# Mutational analysis of a minibinder against levodione reductase

The target was levodione reductase from leotiomyceta.

Target sequence: MTSFTGKVVTVTGAASGMGLATAKLLCSRGALLSLADIRKDHLDAALSQITESNQCPDNTNILTFGVDIRKSEEVDSWIDATVKHFGRLDGAANVAGVLGKSFGTGSLTEIDDQEFDFITGVNFKGLFNCLRAELRVISKGGSIVNASSSTGLEGHPKNSVYSATKHAVIGLTKSAAGEFGEQGIRVNCVAPGTIKTPMVTAIGGLNKDNMSSVFARVPLKRMGEADEAAKVFVFLLSDESSYMTGATVVVDGGLLC

Starting minibinder sequence: GKERLEKKKEKYKKEVEELKKQIRENGVDENGTANEAAIDFLDRFLENFLEEMSEDQTDVELDESFGFRVLEGIALLHQNAPAEKYYKEGQ

Predicted starting complex, target first:
Amino acid sequence: MTSFTGKVVTVTGAASGMGLATAKLLCSRGALLSLADIRKDHLDAALSQITESNQCPDNTNILTFGVDIRKSEEVDSWIDATVKHFGRLDGAANVAGVLGKSFGTGSLTEIDDQEFDFITGVNFKGLFNCLRAELRVISKGGSIVNASSSTGLEGHPKNSVYSATKHAVIGLTKSAAGEFGEQGIRVNCVAPGTIKTPMVTAIGGLNKDNMSSVFARVPLKRMGEADEAAKVFVFLLSDESSYMTGATVVVDGGLLC
Amino acid sequence: GKERLEKKKEKYKKEVEELKKQIRENGVDENGTANEAAIDFLDRFLENFLEEMSEDQTDVELDESFGFRVLEGIALLHQNAPAEKYYKEGQ
């Protein structure tokens, strides 16, 4: 069980999903956390979940910020405040992202500029803003983990802009890894497949006769859980992955194989 | 051939209507933003999926594609819809 005692780690998209699961796991490992999400009220509500688990160590200090990662000055202010409060930055999980309203339905020729700017503004520019601010201040030997997607590794009809931004995250990851490796700073990404949410559970799934056919292309025959992805994020943040940098780690139940 | 495909289309129309009913009755978002996004997706997805269907596809291929893409869309839109609305309002 790898300890994060004394390690300062940031997490974006921390109010829900994989970001929340990653924050919960880091808290249970003793990390000092600086959490960001566009909705501070959702993040503060999620903080009670993080601290309720009995797995948080005593004296854990957790900061929460409402941050629109598209706005570089908000990101810079958040990272500066983190370092001012804790004195250092040791790791970052850049998980925040958006899908776009045309997911699964909009041909590339039908995606308007506003939707293009929205998706690229969060997934590409916003992640870049975080990565840039983090690399300016992160301690030697630190680790950064970016969230890509299985769609960042292959083409997906009617998901063009989202897929493109997730490919771009892999590019940023590799470039930063090459540039900052001499300082012992590692930069990796996780490419998850489809991760289960409460809404999928609430609708009871599809007819039982369809279950094996629904996941026929997925060797593990199910969706992933948020905590399964979180374990990979935390592994990449930890010293157990000390020889990994520039990597794309697929967590998709075998979908891409 | 054509009769088989039309029967599958009617099946998927019925499945979407049942899913929308379940979201309205059992949805996890009392404010309605994620529920509305999922319902809108299902309508748009169904229209696109029916147009994409061809006689060259087997029933197994159709059922796999339909089911996986529906679950993927529901999961992702539930995760993202509240945040996406807030980003737009905060312009």
């Amino acid at each position: 069980m790898t300890s994060f005692t004394g390690k300062v780690v940031t997490v974006t998209g921390a109010a829900s999903g994989m970001g929340l699961a990653t924050a919960k796991l880091l808290c249970s490992r003793g990390a000092l956390l600086s959490l960001a999400d566009i909705r501070k009220d959702h993040l503060d509500a999620a903080l009670s979940q993080i601290t309720e688990s009995n797995q948080c160590p005593d004296n854990t200090n957790i900061l929460t910020f409402g941050v629109d990662i598209r706005k570089s000055e908000e990101v810079d202010s958040w990272i500066d405040a983190t370092v001012k409060h804790f004195g250092r930055l040791d790791g970052a999980a850049n998980v925040a992202g958006v899908l776009g309203k045309s997911f699964g339905t909009g041909s590339l020729t039908e995606i308007d500029d506003q939707e293009f700017d929205f998706i690229t503004g969060v997934n590409f520019k916003g992640l870049f803003n975080c990565l840039r601010a983090e690399l300016r201040v992160i301690s030697k030997g630190g680790s950064i983990v970016n969230a890509s997607s299985s769609t960042g590794l292959e083409g997906h009809p009617k998901n063009s802009v989202y897929s493109a931004t997730k490919h771009a995250v892999i590019g940023l990851t590799k470039s930063a890894a090459g540039e900052f490796g001499e300082q012992g700073i590692r930069v990796n990404c996780v490419a998850p497949g489809t991760i289960k949410t409460p809404m999928v559970t609430a609708i009871g799934g599809l007819n039982k006769d369809n279950m094996s056919s629904v996941f026929a292309r997925v060797p593990l025959k199910r969706m992933g859980e948020a905590d399964e992805a979180a374990k990979v994020f935390v592994f990449l943040l930890s010293d157990e992955s000390s020889y990994m940098t520039g990597a794309t780690v697929v967590v998709d139940g075998g979908l891409l194989c | 051939g054509k009769e088989r495909l039309e029967k599958k289309k009617e099946k998927y129309k019925k499945e979407v209507e049942e899913l929308k009913k379940q979201i309205r009755e059992n949805g996890v978002d009392e404010n309605g933003t994620a529920n509305e996004a999922a319902i809108d997706f299902l309508d748009r997805f169904l229209e696109n999926f029916l147009e994409e269907m061809s006689e060259d596809q087997t029933d197994v291929e159709l059922d796999e594609s339909f089911g996986f893409r529906v679950l993927e869309g529901i999961a992702l839109l539930h995760q993202n819809a509240p945040a996406e609305k807030y980003y737009k309002e905060g312009q």

All structures and mutational effects were derived by computation, and none was measured experimentally.

## Helix 2 and the middle of helix 3

F45R was predicted to weaken binding relative to the starting design. The binder's Phe45, in helix 2, had only grazed the target's Gly104 and Thr105. The mutant could not be placed reliably on the target, so its contacts offered no explanation, and it was set aside.

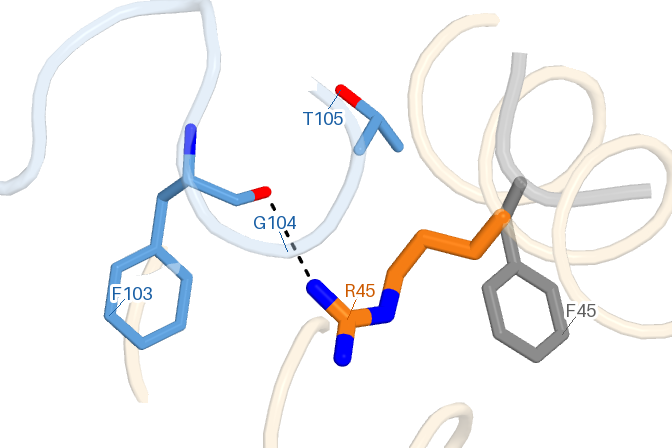
F45R beside target Phe103, Gly104 and Thr105, with the old side chain in gray, the new one in orange and target residues in blue. Each close-up shows one of several predicted models, with close polar atoms joined by dashes; the description keeps to bonds found in a majority of the models.

Q79E, in helix 3, was computed to be favorable, and this mutant became the running best. Gln79 had lain loosely against target Ser16, Gly17, Met18 and Thr197. Glutamate hydrogen-bonded to Ser16 and the Gly17 backbone and rested against Thr197, suggesting that a carboxylate suited the hydroxyl and backbone NH donors of this site.

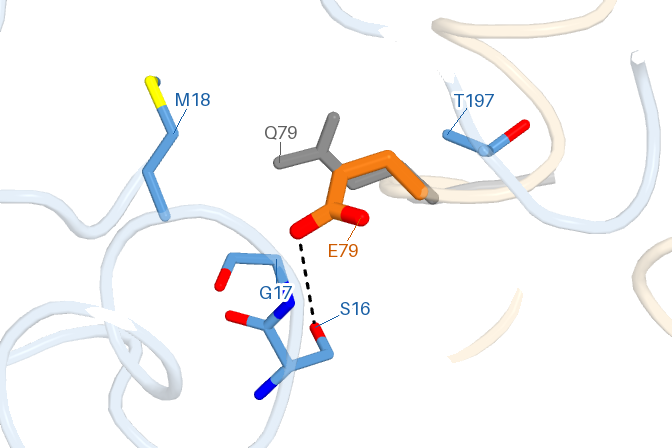
Q79E with target Ser16, Gly17, Met18 and Thr197.

E15N+A83D was predicted to weaken binding and was dropped. Binder position 15 had no stable target contact with either side chain. Ala83 had packed against target Arg39, whereas aspartate hardly reached it and formed no salt bridge, and the binder shifted, losing its hydrogen bond to target Gly17. Position 83 seemed the likelier cause, but neither mutation was tested alone.

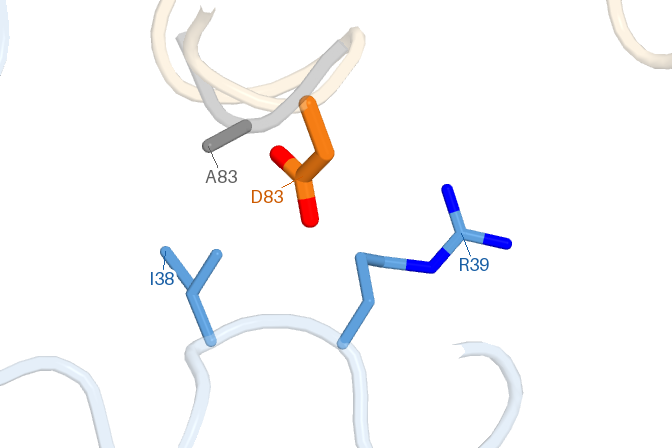
A83D with target Ile38 and Arg39.

H78L was computed to be strongly unfavorable. The binder's His78 had lain against target Pro198 and Met199, and leucine kept only Met199. Hydrogen bonds to target Thr105 and Asp41 were lost elsewhere, although one to Arg39 appeared. A purely hydrocarbon side chain may have been a poor match for the polar groups around target Thr197.

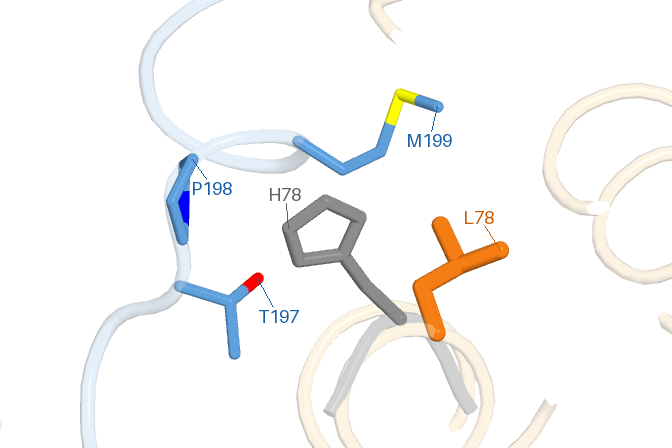
H78L with target Thr197, Pro198 and Met199.

## Helix 1 and contacts with the target's loops

For E15V, in helix 1, the prediction was weaker binding. Glu15 had no persistent partner on the target, and valine just brushed target Leu206. Other binder residues gained contact with target Met211, while packing was lost at Arg39, Val98 and Thr105. Valine's low helix propensity may have contributed, but the local contacts did not explain the result.

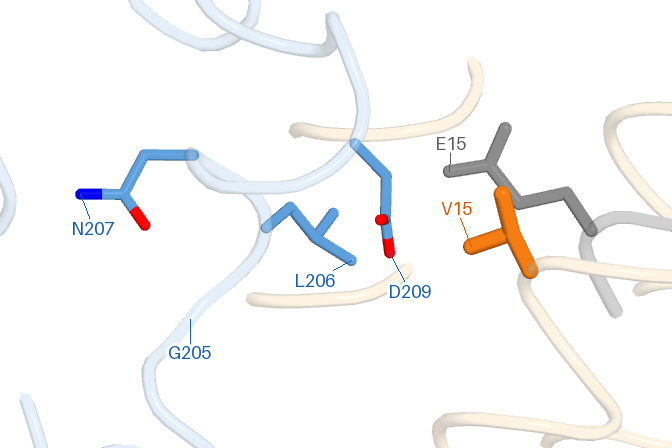
E15V with target Gly205, Leu206, Asn207 and Asp209.

R44M+L77N was predicted to weaken binding greatly. In the running best, the binder's Arg44 had packed against target Thr105, and its Leu77 against target Leu99. No dependable bound arrangement emerged for the mutant, and the removal of a charge could not be separated from the loss of a hydrophobic side chain.

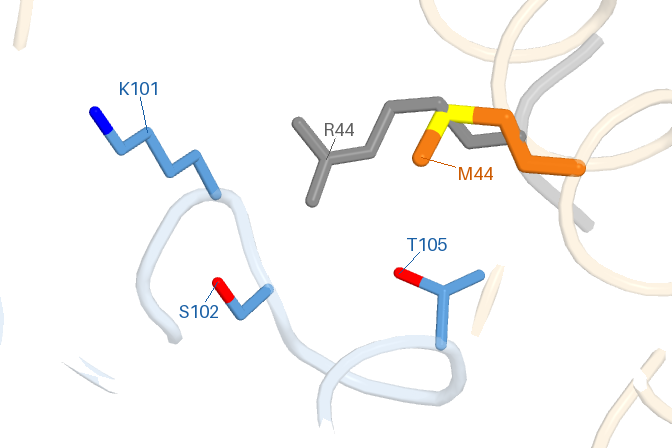
R44M with target Lys101, Ser102 and Thr105.

Y86R was computed to be unfavorable. The binder's Tyr86 had rested on target Ile38, Arg39, Asp41 and His42, with a hydrogen bond to Asp41. Arginine kept much of that packing and exchanged the Asp41 contact for a salt bridge to target Asp37 and a hydrogen bond to His42. These gains apparently did not make up for the aromatic ring and for contacts lost by binder Asn48 and Ala83.

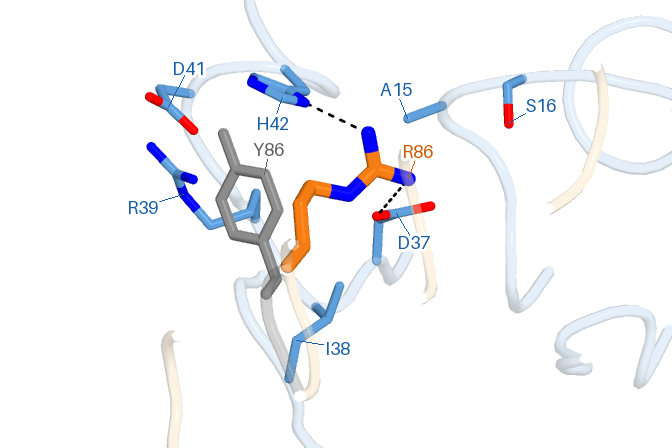
Y86R with target Asp37, Ile38, Arg39, Asp41 and His42.

## The two ends of helix 3

A large weakening of binding was predicted for G67L. The binder's Gly67 had made only glancing contact with target Leu206 and Val214. Leucine packed against Val214, but binder Phe41 and Arg44 came away from target Thr105, and binder Glu64 from target Ala216. The added bulk probably changed how the binder was seated.

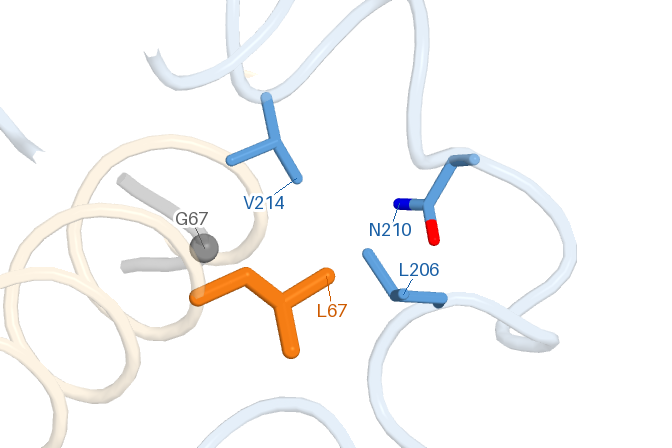
G67L with target Leu206, Asn210 and Val214.

I23S+G67I was computed to be strongly unfavorable. The binder's Ile23 had made a hydrophobic contact with target Ile203, and the mutant had no well-defined position on the target. The result agreed with position 67 having little room for bulk, although the serine at position 23 could also have been responsible.

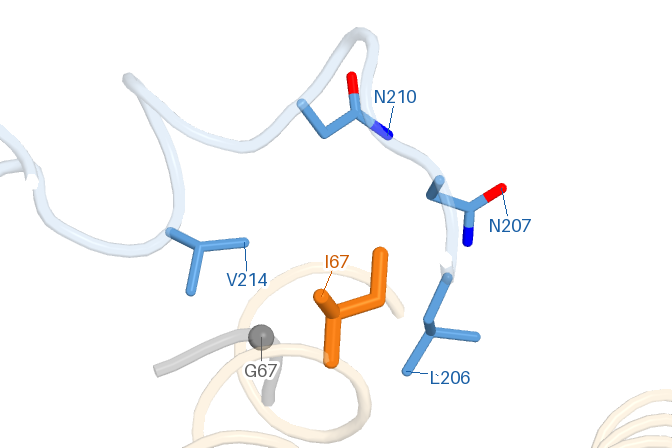
G67I with target Leu206, Asn207, Asn210 and Val214.

G90N was predicted to strengthen binding greatly and joined Q79E in the running best. Gly90, near the binder's C terminus, had only skimmed target Lys71. Asparagine reached target Ile38 and hydrogen-bonded to Asp68, plausibly through its amide NH2, which may have anchored the end of the helix. Binder Lys88 also gained packing against target Phe118, as did binder Glu72 against target Phe103.

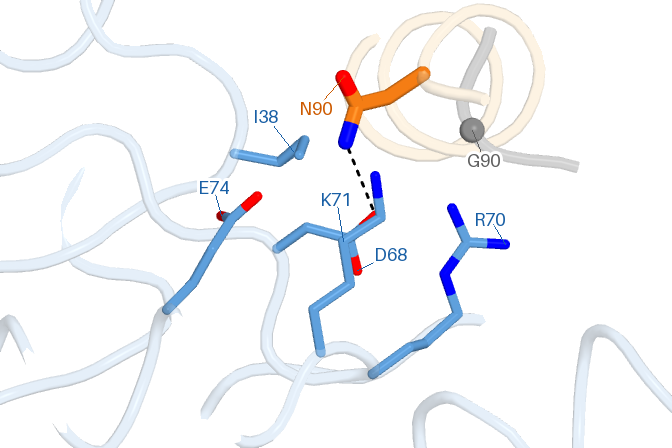
G90N with target Ile38, Asp68, Arg70, Lys71 and Glu74.

## The faces of the three helices

N48V+L77Q was computed to be favorable, and both mutations were carried forward. The binder's Asn48 had hydrogen-bonded to the backbone of target Thr105, whereas valine packed against Thr105 and Lys158. At binder position 77, packing on target Leu99 gave way to slight contact with Leu99, Gly100 and Lys101. Elsewhere, packing on target Pro198 and Met199 increased and binder His78 gained a hydrogen bond to target Thr197, while those to Thr194 and Gly17 were lost. The gain could not be assigned to either mutation alone.

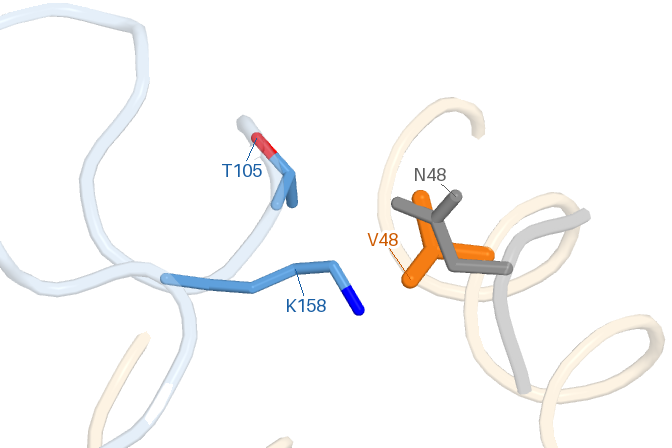
N48V with target Thr105 and Lys158.

With A34Y, in helix 2, binding was predicted to weaken sharply. Tyrosine, like alanine, made only marginal contact with target Met199, so the large ring added no packing of its own. Binder Glu79 lost its hydrogen bond to target Ser16, but the contacts did not clearly account for so large an effect.

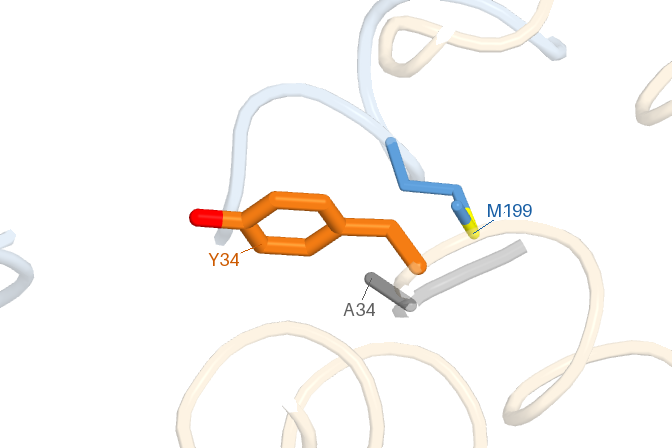
A34Y with target Met199.

E64Q was computed to be essentially neutral and was not retained. Both side chains packed against target Ala216, which suggested that the charge at this helix 3 position was dispensable. Elsewhere, contacts gained with target Leu99, Thr105 and Thr194 came with losses at Pro198 and Met199.

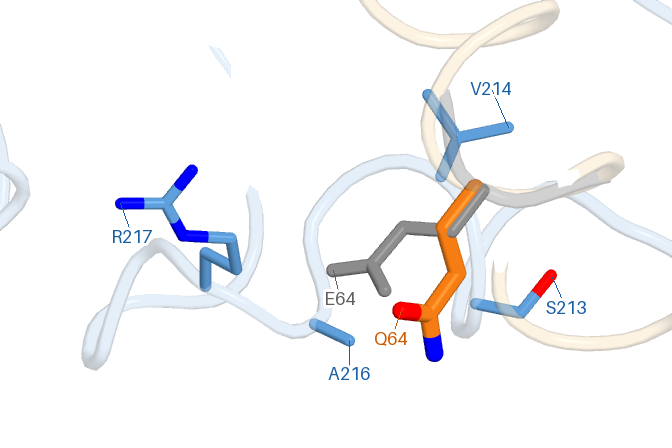
E64Q with target Ser213, Val214, Ala216 and Arg217.

H78D left predicted binding about the same, and the running best kept its histidine. Aspartate preserved the hydrogen bond to target Thr197 and the packing on Thr197 and Met199. It gave up Pro198 but bonded to the Met199 backbone, while binder Glu79 lost its bond to target Ser16. Together with H78L, made in an earlier background, this suggested that hydrogen-bonding ability mattered more here than the ring.

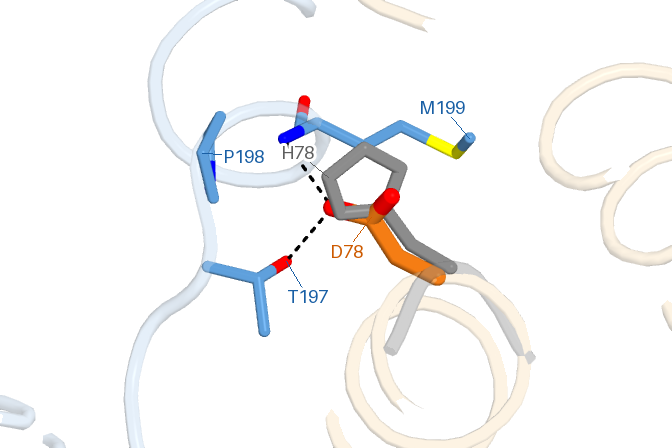
H78D with target Thr197, Pro198 and Met199.

The computed effect of L76F was unfavorable. Leucine and phenylalanine both packed against target Leu99 and Phe103, so the ring found no new partner. Binder Val48 lost contact with target Lys158, and binder Arg69 came close to that lysine. The larger side chain may have nudged the interface and brought these positive charges together.

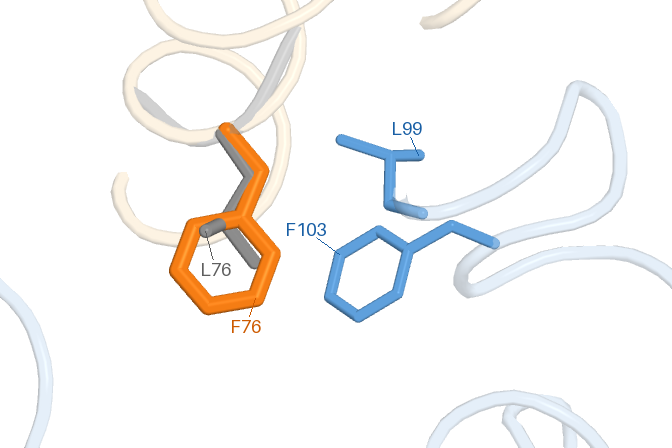
L76F with target Leu99 and Phe103.

L19I+F45D was predicted to weaken binding severely. The binder's Leu19 had lightly touched target Ile203, and its Phe45 had done the same at target Gly104 and Thr105. No reliable complex was obtained for the mutant. As with F45R, a charge may have been poorly tolerated at position 45, although L19I could have contributed.

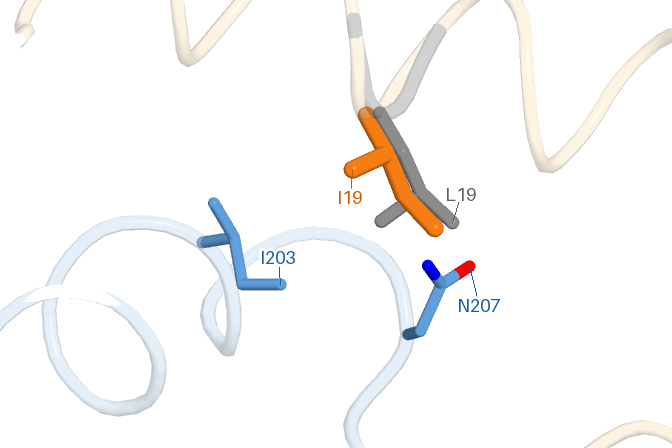
L19I, overlaid on the earlier design's pose, with target Ile203 and Asn207.

E15A made no appreciable difference to predicted binding and was not adopted. The binder's Glu15 had only grazed target Asn210, and alanine had no lasting contact. The glutamate therefore seemed unnecessary, and the cost of E15V more likely reflected valine's branched shape than the loss of charge.

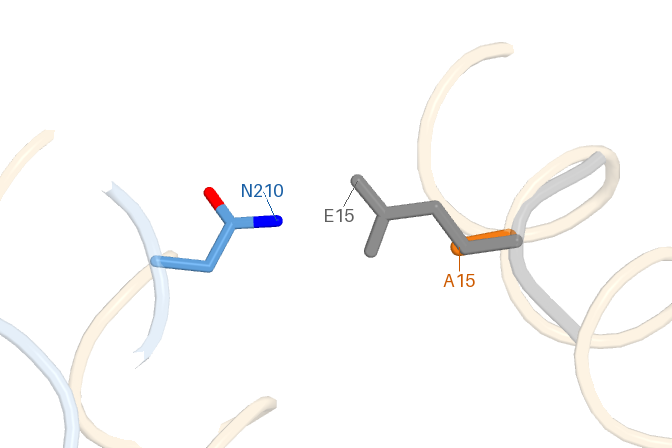
E15A with target Asn210.

## The whole interface

The best design overall carried N48V+L77Q+Q79E+G90N. It was predicted to bind much more strongly than the starting design, with a confidently modelled interface.

Final sequence: GKERLEKKKEKYKKEVEELKKQIRENGVDENGTANEAAIDFLDRFLEVFLEEMSEDQTDVELDESFGFRVLEGIALQHENAPAEKYYKENQ

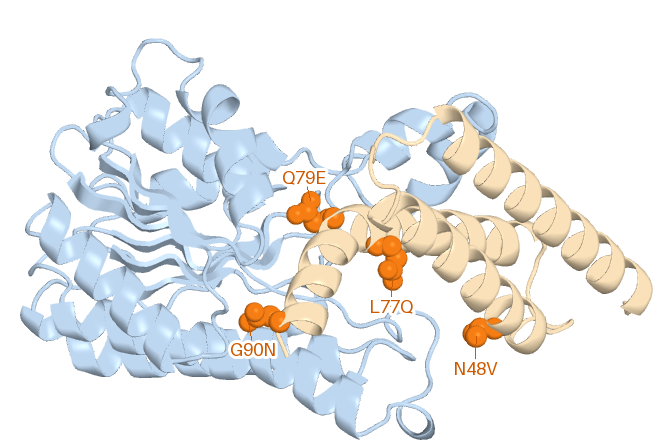
The final complex, with the target in pale blue, the binder in pale orange and side chains that differ from the start as orange spheres.

The predictions favored a binder in which helix 3 carried most of the interface. Its hydrophobic Phe68 and Leu71 met target Phe215, its Leu76 met target Leu99 and Phe103, and its Tyr87 lay among target Ile38, Val98, Phe118 and Val122. From helix 2, Arg44 and Val48 contacted target Thr105, and binder Glu52 formed a salt bridge with target Lys158. Several of these positions were never varied, so their roles rested on modelled contacts alone.

The clearest predicted gains came from giving loosely engaged binder positions a complementary polar group: glutamate at 79 for target Ser16, and asparagine at 90 for target Asp68. On the binder, the predictions also favored a hydrogen-bonding residue at 78, tyrosine over arginine at 86, leucine over phenylalanine at 76, and Val48 with Gln77 as a pair. They argued against bulk at positions 34 and 67, charge at 45 and valine at 15, even though the original residues there scarcely contacted the target.